Nanobody variants against a bacterial group 1 truncated hemoglobin

The starting design is a 120-residue nanobody (VHH) for which modelling finds no reliable placement on its target, a bacterial group 1 truncated hemoglobin. All structures and outcomes described here are computed, not measured by experiment.

Target sequence: MAETSLYYKLGGQKAIKAVVEEFYRRMLEDELVNELFKGIDMNRLKAHQTAFLSYALGGPVEYDGRTLREGHKGLNITSEQYERMIRIMNDTLKTFNVSTDDRIKIESFLRSVKPFVVGH

Starting nanobody sequence: QVQLVESGGGMVQPGGSLRLSCAASGFTIDYYVMSWVRRAPGKGPEWVSTIWNFSGRTSYADSVKGRFTISRDNAKNTLYLQMNSLKPEDTALYYCATGVSEDNFEAEHWGQGTQVTVSS

Structure prediction before any mutation:
């Protein structure tokens, strides 16, 4: 588990942070999803997302479902917007030379947490 | 084609034990956050337990902590719920699903359920 976790395979916290930075740069430029971030403390959001992804991928970080819900509280993300976010994440990972197999694992994960993110 | 098939339900006396299984086909179970959800007669869905993909970390509803254990066998592509010290209030139809939250049950995939009945 720990020795083969996707977290360490991708390069640990430094790599995850870099992915999250590029992901949100692209999100802020996308006309379907960029409106979600009006008035949001982006540094705080990125820190939360770095911790979440690190935890989810098997890193040495504690994170729970309450924290995930709190991080997305009030955003009212639609299913269409979430699907766009998944596509943006996949494209981001591609620029970091993440293999097709590992991108599939991450996409599957993101689809399985949709109920924590998509509204109500 | 994705399919989740639960088994292992049945009738048991209070204080007894049961082990539920959920065999997955059409996808790789350790790529997904997986949950157990139950539905008691005349009630809505109640989240029971979740196992996180990659990390294998687990979480439980307060009502089952210390009594239930979620696990998976990736080689058999199967999710489990070990239920000990069963109580009449545990009587329900038990479903496995991809990840759910306590207040959003729109999981991507659901099983058909297996009945657990706890009565003297």
């Amino acid at each position: 588990m720990a020795e083969t976790s996707l977290y360490y395979k991708l390069g640990g916290q430094k790599a995850i942070k870099a992915v999250v930075e590029e992901f949100y740069r692209r999100m802020l430029e996308d006309e379907l999803v960029n409106e979600l971030f009006k008035g949001i403390d982006m540094n705080r959001l990125k820190a939360h997302q770095t911790a979440f992804l690190s935890y989810a991928l098997g890193g040495p970080v504690e994170y729970d479902g309450r924290t995930l819900r709190e991080g997305h509280k009030g955003l009212n993300i639609t299913s269409e917007q979430y699907e766009r976010m998944i596509r943006i994440m996949n494209d981001t990972l591609k620029t970091f030379n993440v293999s097709t197999d590992d991108r599939i694992k991450i996409e599957s994960f993101l689809r399985s947490v949709k109920p924590f993110v998509v509204g109500h | 084609q994705v399919q989740l098939v639960e088994s292992g339900g049945g009738m048991v006396q209070p204080g007894g034990s049961l082990r539920l299984s959920c065999a997955a086909s059409g996808f790789t179970i350790d790529y997904y956050v997986m949950s157990w959800v139950r539905r008691a007669p005349g009630k809505g869905p109640e989240w029971v337990s979740t196992i996180w993909n990659f990390s294998g970390r687990t979480s439980y509803a307060d009502s089952v902590k210390g009594r239930f254990t979620i696990s998976r066998d990736n080689a058999k592509n199967t999710l489990y719920l070990q239920m000990n010290s069963l109580k009449p209030e545990d009587t329900a139809l038990y479903y496995c699903a991809t990840g759910v939250s306590e207040d959003n049950f729109e999981a991507e995939h659901w099983g058909q359920g297996t009945q657990v009945t706890v009565s003297s």

Residues are numbered sequentially along each chain, not by an antibody scheme. Each variant carries one mutation in a binding loop (CDR) and is compared with the parent sequence, meaning the best design up to that point.

1. N53M replaces Asn53 in CDR2, which has no assignable contacts in the starting design, with a longer, nonpolar side chain. Following N53M, the binder is predicted to bind the target more weakly. Its placement remains uncertain, so no contact explains the loss, and the parent sequence is kept.

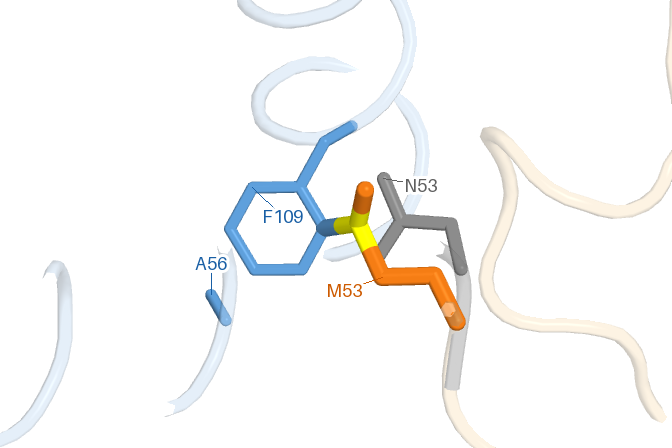
N53M near target Ala56 and Phe109, with the old side chain in gray, the new one in orange and target residues in blue. In every panel, a dashed line is a polar contact in that particular model; the text goes by what most predictions agree on, which may be fewer bonds.

2. Y31W enlarges the aromatic side chain of Tyr31, whose partners are likewise unknown. This CDR1 mutation weakens predicted binding to the target. The variant has no dependable pose from which to judge how the larger ring fits.

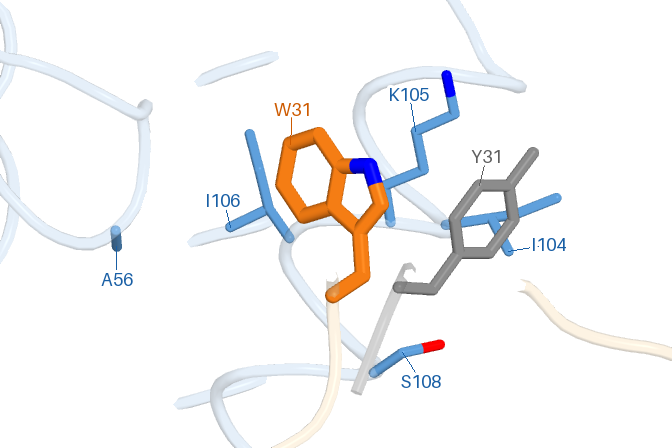
Y31W beside target Ala56, Ile104, Lys105, Ile106 and Ser108.

3. W52F exchanges the indole of Trp52 in CDR2 for a smaller ring with no hydrogen-bond donor. With W52F, the binder is expected to bind less tightly. Reduced aromatic surface is a possible cause, although neither model is reliable enough to show it.

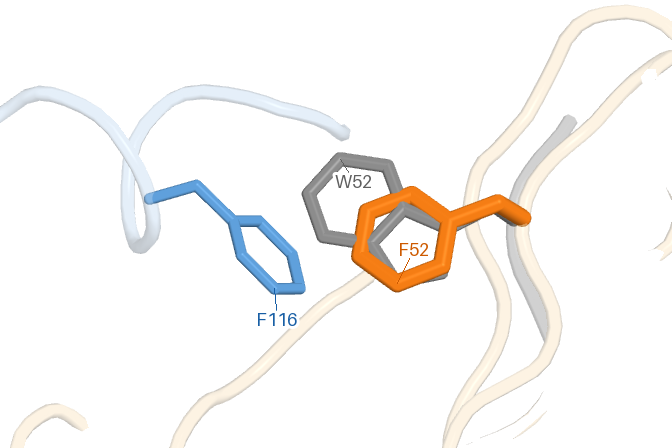
W52F near target Phe116, with the old binder laid onto the new pose.

4. N104G removes the amide side chain of Asn104 in CDR3. When this mutation is made, predicted binding goes down. Glycine may loosen the loop, but there are no trustworthy contacts to compare.

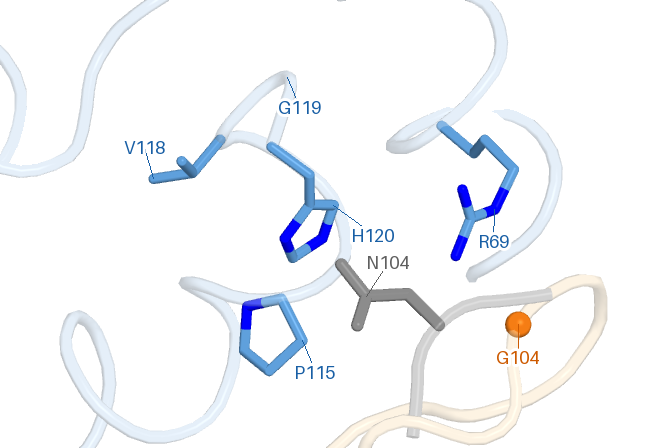
N104G with target Arg69, Pro115, Val118, Gly119 and His120.

5. S101W puts a bulky aromatic group in place of the small, polar Ser101 in CDR3. Following S101W, the binder is modelled as binding more weakly. The complex is still poorly defined, and crowding is only a tentative explanation.

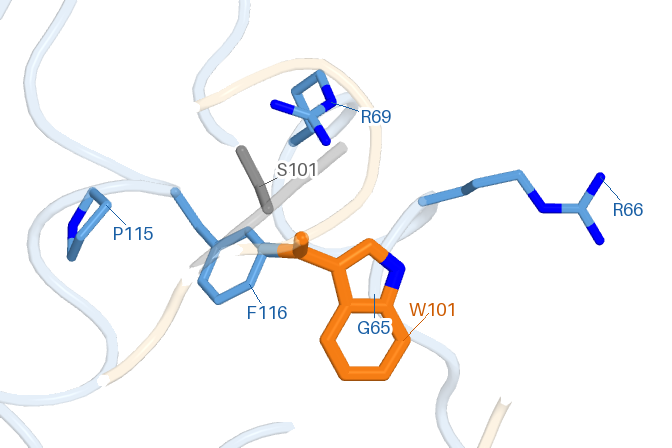
S101W among target Gly65, Arg66, Arg69, Pro115 and Phe116.

6. N104L replaces Asn104 with a hydrophobic residue of similar size. This CDR3 mutation weakens computed binding, again without a settled pose. Since glycine also fares worse, the polar amide itself may be useful here. The starting design remains the parent sequence.

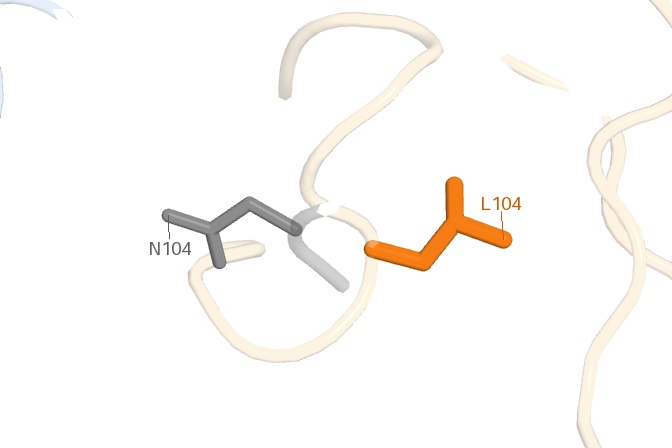
N104L, with the old binder laid onto the new pose and no target residue close enough to be drawn.

7. Y31N replaces the ring of Tyr31 in CDR1, still without known partners, with a short amide. With Y31N, the binder is expected to bind more tightly. It now adopts a defined pose, in which Asn31 rests against target Lys105 and forms a backbone-to-backbone hydrogen bond with target Phe109. A smaller residue may help the loop settle on this helical surface in the starting background, though the backbone bond does not require asparagine. Y31N is carried forward.

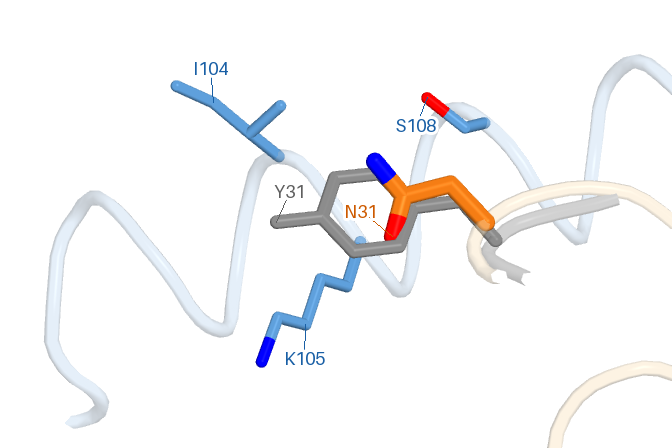
Y31N beside target Ile104, Lys105 and Ser108.

8. N53E lengthens Asn53 in CDR2, which only grazes target Phe109, and adds a negative charge. When this mutation is made, predicted binding falls sharply, and the pose becomes uncertain. A carboxylate is a poor partner for a nonpolar ring, and the earlier loss with methionine suggests that length is also a problem.

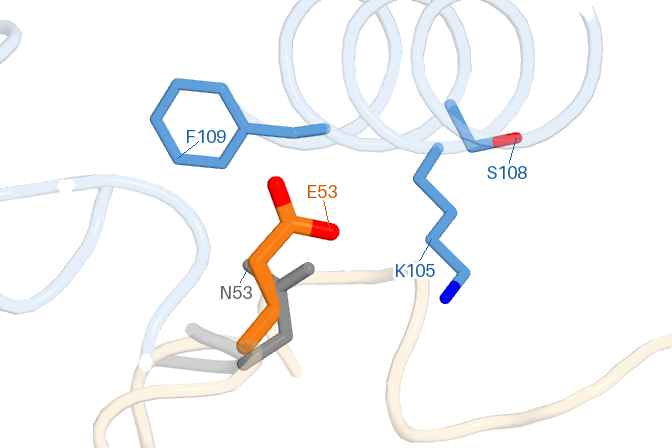
N53E laid onto the earlier design's pose, near target Lys105, Ser108 and Phe109.

9. F54I substitutes a branched aliphatic side chain for Phe54 in CDR2, which lies among target Leu6, Ala56, Leu57, Lys105 and Phe109. Following F54I, the binder is predicted to bind far more weakly and can no longer be placed reliably. This largely nonpolar site between helices probably needs the reach and flat face of the ring, beyond hydrophobicity alone.

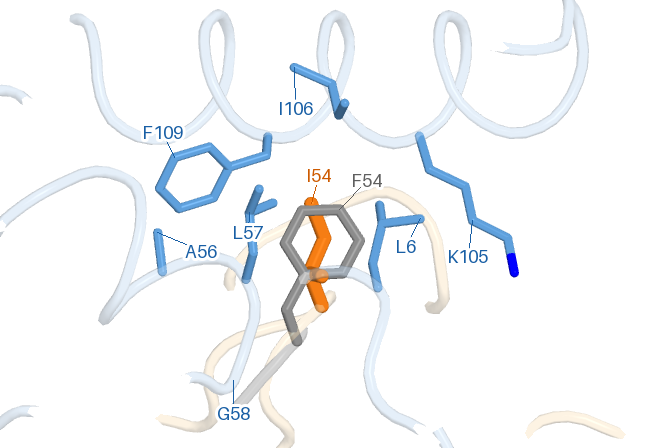
F54I among target Leu6, Ala56, Leu57, Lys105, Ile106 and Phe109.

10. N53P replaces Asn53, in marginal contact with target Phe109, with proline. This CDR2 mutation strengthens predicted binding. Pro53 packs against that ring, although binder Trp52 loses its contact with target Phe52. Unlike methionine or glutamate, proline offers a compact nonpolar surface and restricts the backbone, and either property could account for the gain. N53P joins Y31N in the parent sequence.

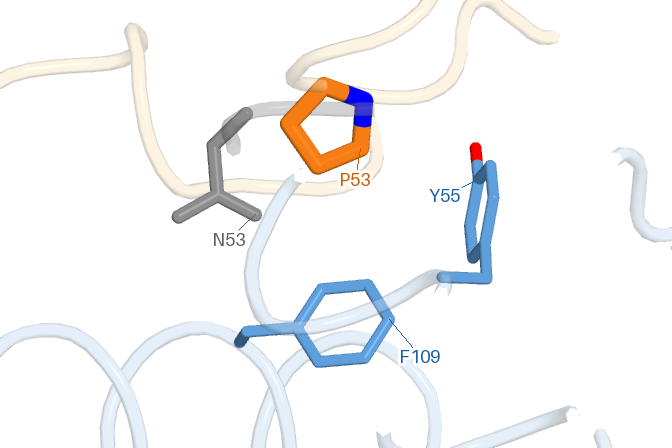
N53P beside target Tyr55 and Phe109.

11. N104G is now made in this parent sequence, where Asn104 in CDR3 lies against target Pro115 and His120. With N104G, the binder is expected to bind much less tightly, and no dependable pose remains. The direction matches variant 4. The side chain likely helps hold CDR3 against the C-terminal end of the target, whereas glycine removes that support and adds flexibility.

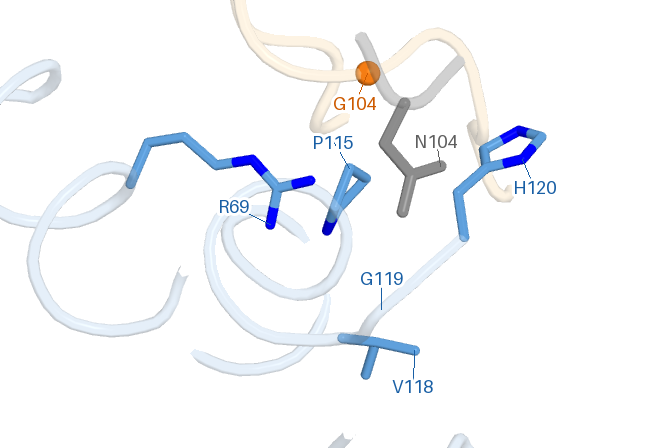
N104G laid onto the earlier design's pose, with target Arg69, Pro115, Val118, Gly119 and His120.

12. G99L adds a large nonpolar side chain at Gly99 in CDR3, which lightly brushes target Ser112, Pro115 and Phe116. When leucine is introduced, computed binding drops steeply and the placement becomes unreliable. Despite the nonpolar neighbours, there may be too little room for it.

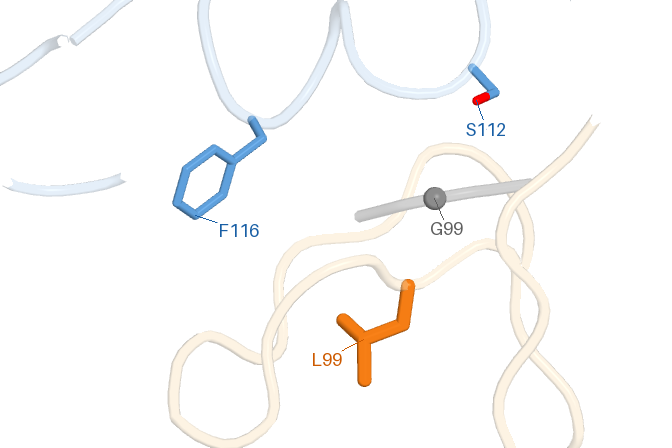
G99L near target Ser112 and Phe116.

13. G99S gives the same glycine a small side chain capable of hydrogen bonding. Following G99S, the binder is predicted to bind far more weakly, with no well-defined pose. Because even serine is poorly tolerated, the bulk and hydrophobicity of leucine are unlikely to be the whole explanation.

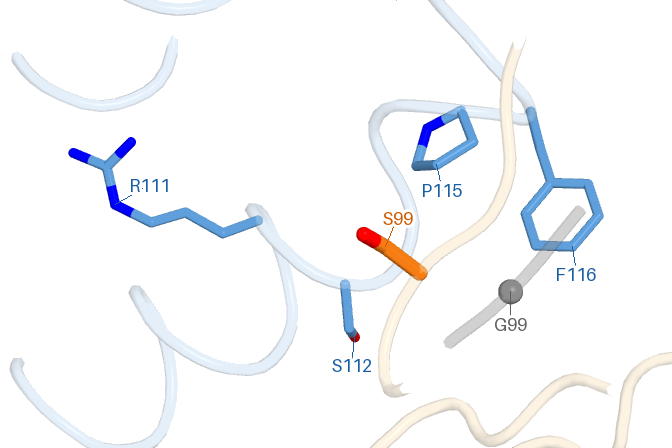
G99S with target Arg111, Ser112, Pro115 and Phe116.

14. G99V places a side chain that branches close to the backbone at Gly99. This CDR3 mutation greatly weakens modelled binding and leaves the contacts undetermined. Together, the three substitutions suggest either a very close approach to the target or a loop conformation that only glycine adopts easily. Gly99 is retained.

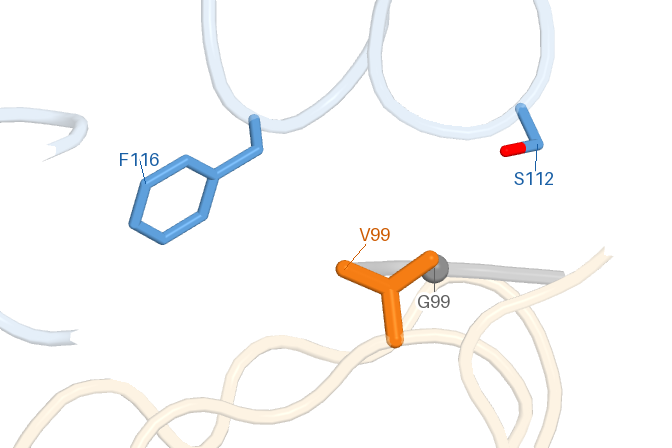
G99V beside target Ser112 and Phe116.

15. Y32K replaces Tyr32 in CDR1, whose contacts are with target Ser108 and Ser112, with a flexible, positively charged residue. With Y32K, the binder is expected to bind much more tightly. Lys32 hydrogen-bonds to both the backbone and the side chain of target Ser108 while still resting on Ser112, and binder Trp52 regains its contact with target Phe52. An amine on a slender chain probably suits this polar patch of helix better than a rigid ring does. Y32K is carried forward with Y31N and N53P.

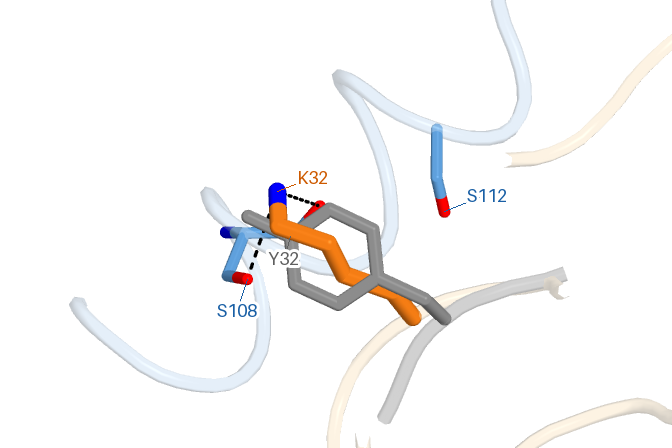
Y32K beside target Ser108 and Ser112.

16. N31Y restores the original tyrosine in CDR1, where Asn31 touches target Lys105 and shares a backbone hydrogen bond with target Phe109. When this reversal is made, predicted binding stays about level. Tyr31 keeps both interactions. The benefit of asparagine in variant 7 therefore appears to depend on context, perhaps fading once Pro53 and Lys32 support the pose. The parent sequence keeps Asn31.

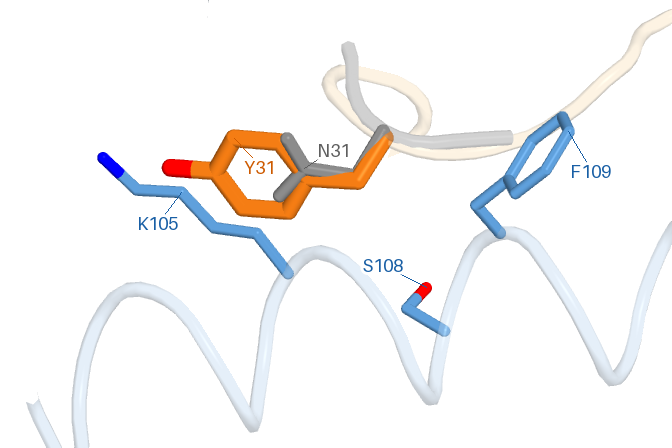
N31Y near target Lys105, Ser108 and Phe109.

17. S101M alters Ser101 in CDR3, which sits against target Arg69 and Phe116 and hydrogen-bonds to the backbone of target Pro115. Following S101M, the binder is predicted to bind far more weakly, and its placement is no longer clear. Methionine, like tryptophan earlier, is larger and lacks the hydroxyl, suggesting that this position needs a small hydrogen-bond donor.

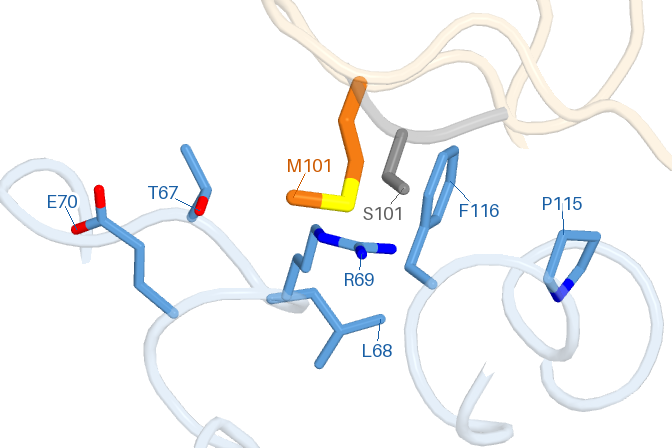
S101M among target Thr67, Leu68, Arg69, Glu70, Pro115 and Phe116.

18. R57S shortens Arg57, which lies against target Tyr55 and hydrogen-bonds to the target backbone at Tyr55, Gly59 and Val61. This CDR2 mutation leaves predicted binding roughly as it is. Ser57 makes only a glancing contact with target Tyr63. Meanwhile, binder Asn31 trades its interactions with target Lys105 and Phe109 for a hydrogen bond to Ser108. The contacts do not explain why these losses cost so little. Arg57 stays in the parent sequence.

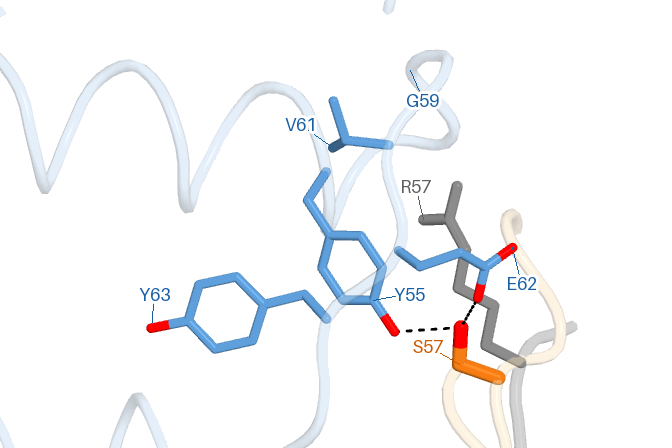
R57S with target Tyr55, Gly59, Val61, Glu62 and Tyr63.

19. N31D introduces a negative charge at Asn31 in CDR1, which contacts target Lys105 and the backbone of Phe109. With N31D, the binder is expected to bind about as tightly as before. Asp31 preserves both interactions but forms no salt bridge with the lysine, consistent with a position where the side chain now matters little. The mutation is not adopted.

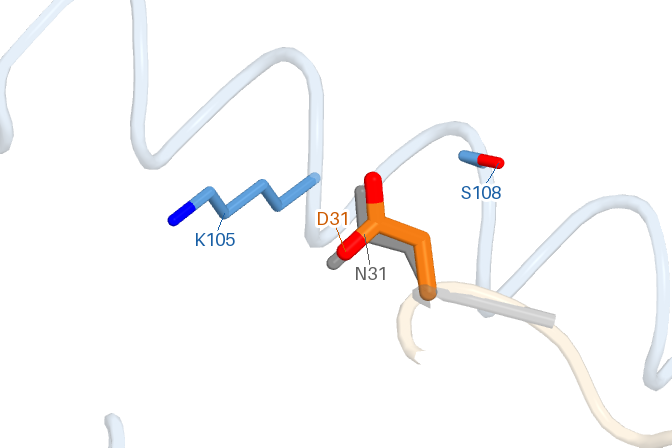
N31D beside target Lys105 and Ser108.

The best design overall is variant 15, which combines Y31N, Y32K and N53P. It is predicted to bind far better than the starting design, and its interface is modelled with moderate confidence.

Final nanobody sequence: QVQLVESGGGMVQPGGSLRLSCAASGFTIDNKVMSWVRRAPGKGPEWVSTIWPFSGRTSYADSVKGRFTISRDNAKNTLYLQMNSLKPEDTALYYCATGVSEDNFEAEHWGQGTQVTVSS

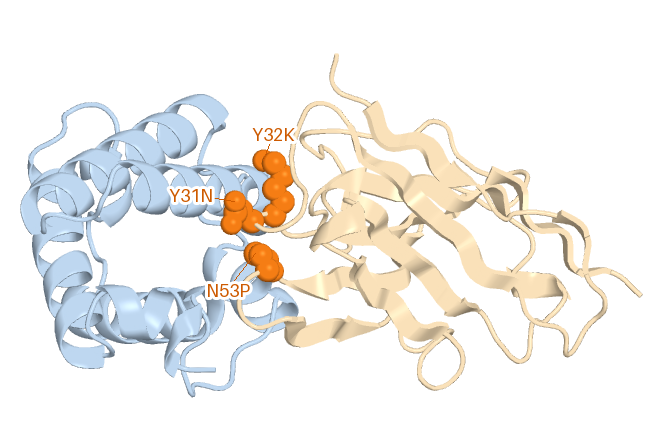
The whole final complex, with the target in pale blue, the binder in pale orange and the side chains that differ from the start as orange spheres.

Against this target, the predictions favor aromatic and compact nonpolar residues in CDR2. Binder Trp52 meets target Phe52, Tyr55, Phe109 and Phe116, binder Pro53 rests on Phe109, and binder Phe54 reaches target Leu6, Leu57 and Phe109. In CDR1, they favor lysine over tyrosine at position 32, where it can hydrogen-bond to target Ser108. In CDR3, they favor glycine at 99, serine at 101 and asparagine at 104, the last two bonding to the target backbone at Pro115 and Val118, respectively.

Binder Val33 also contacts target Phe109, Ser112 and Phe116, and binder Glu102 and Asp103 form salt bridges with target Arg66 and Arg69, but no variant tests their importance. In the final background, binder position 31 accepts asparagine, aspartate or tyrosine, and position 57 accepts serine despite the lost hydrogen bonds. The changes to avoid in the binder, according to the predictions, are smaller residues at 52 and 54, long or negatively charged side chains at 53, added bulk at 99 or 101, and loss of the amide at 104.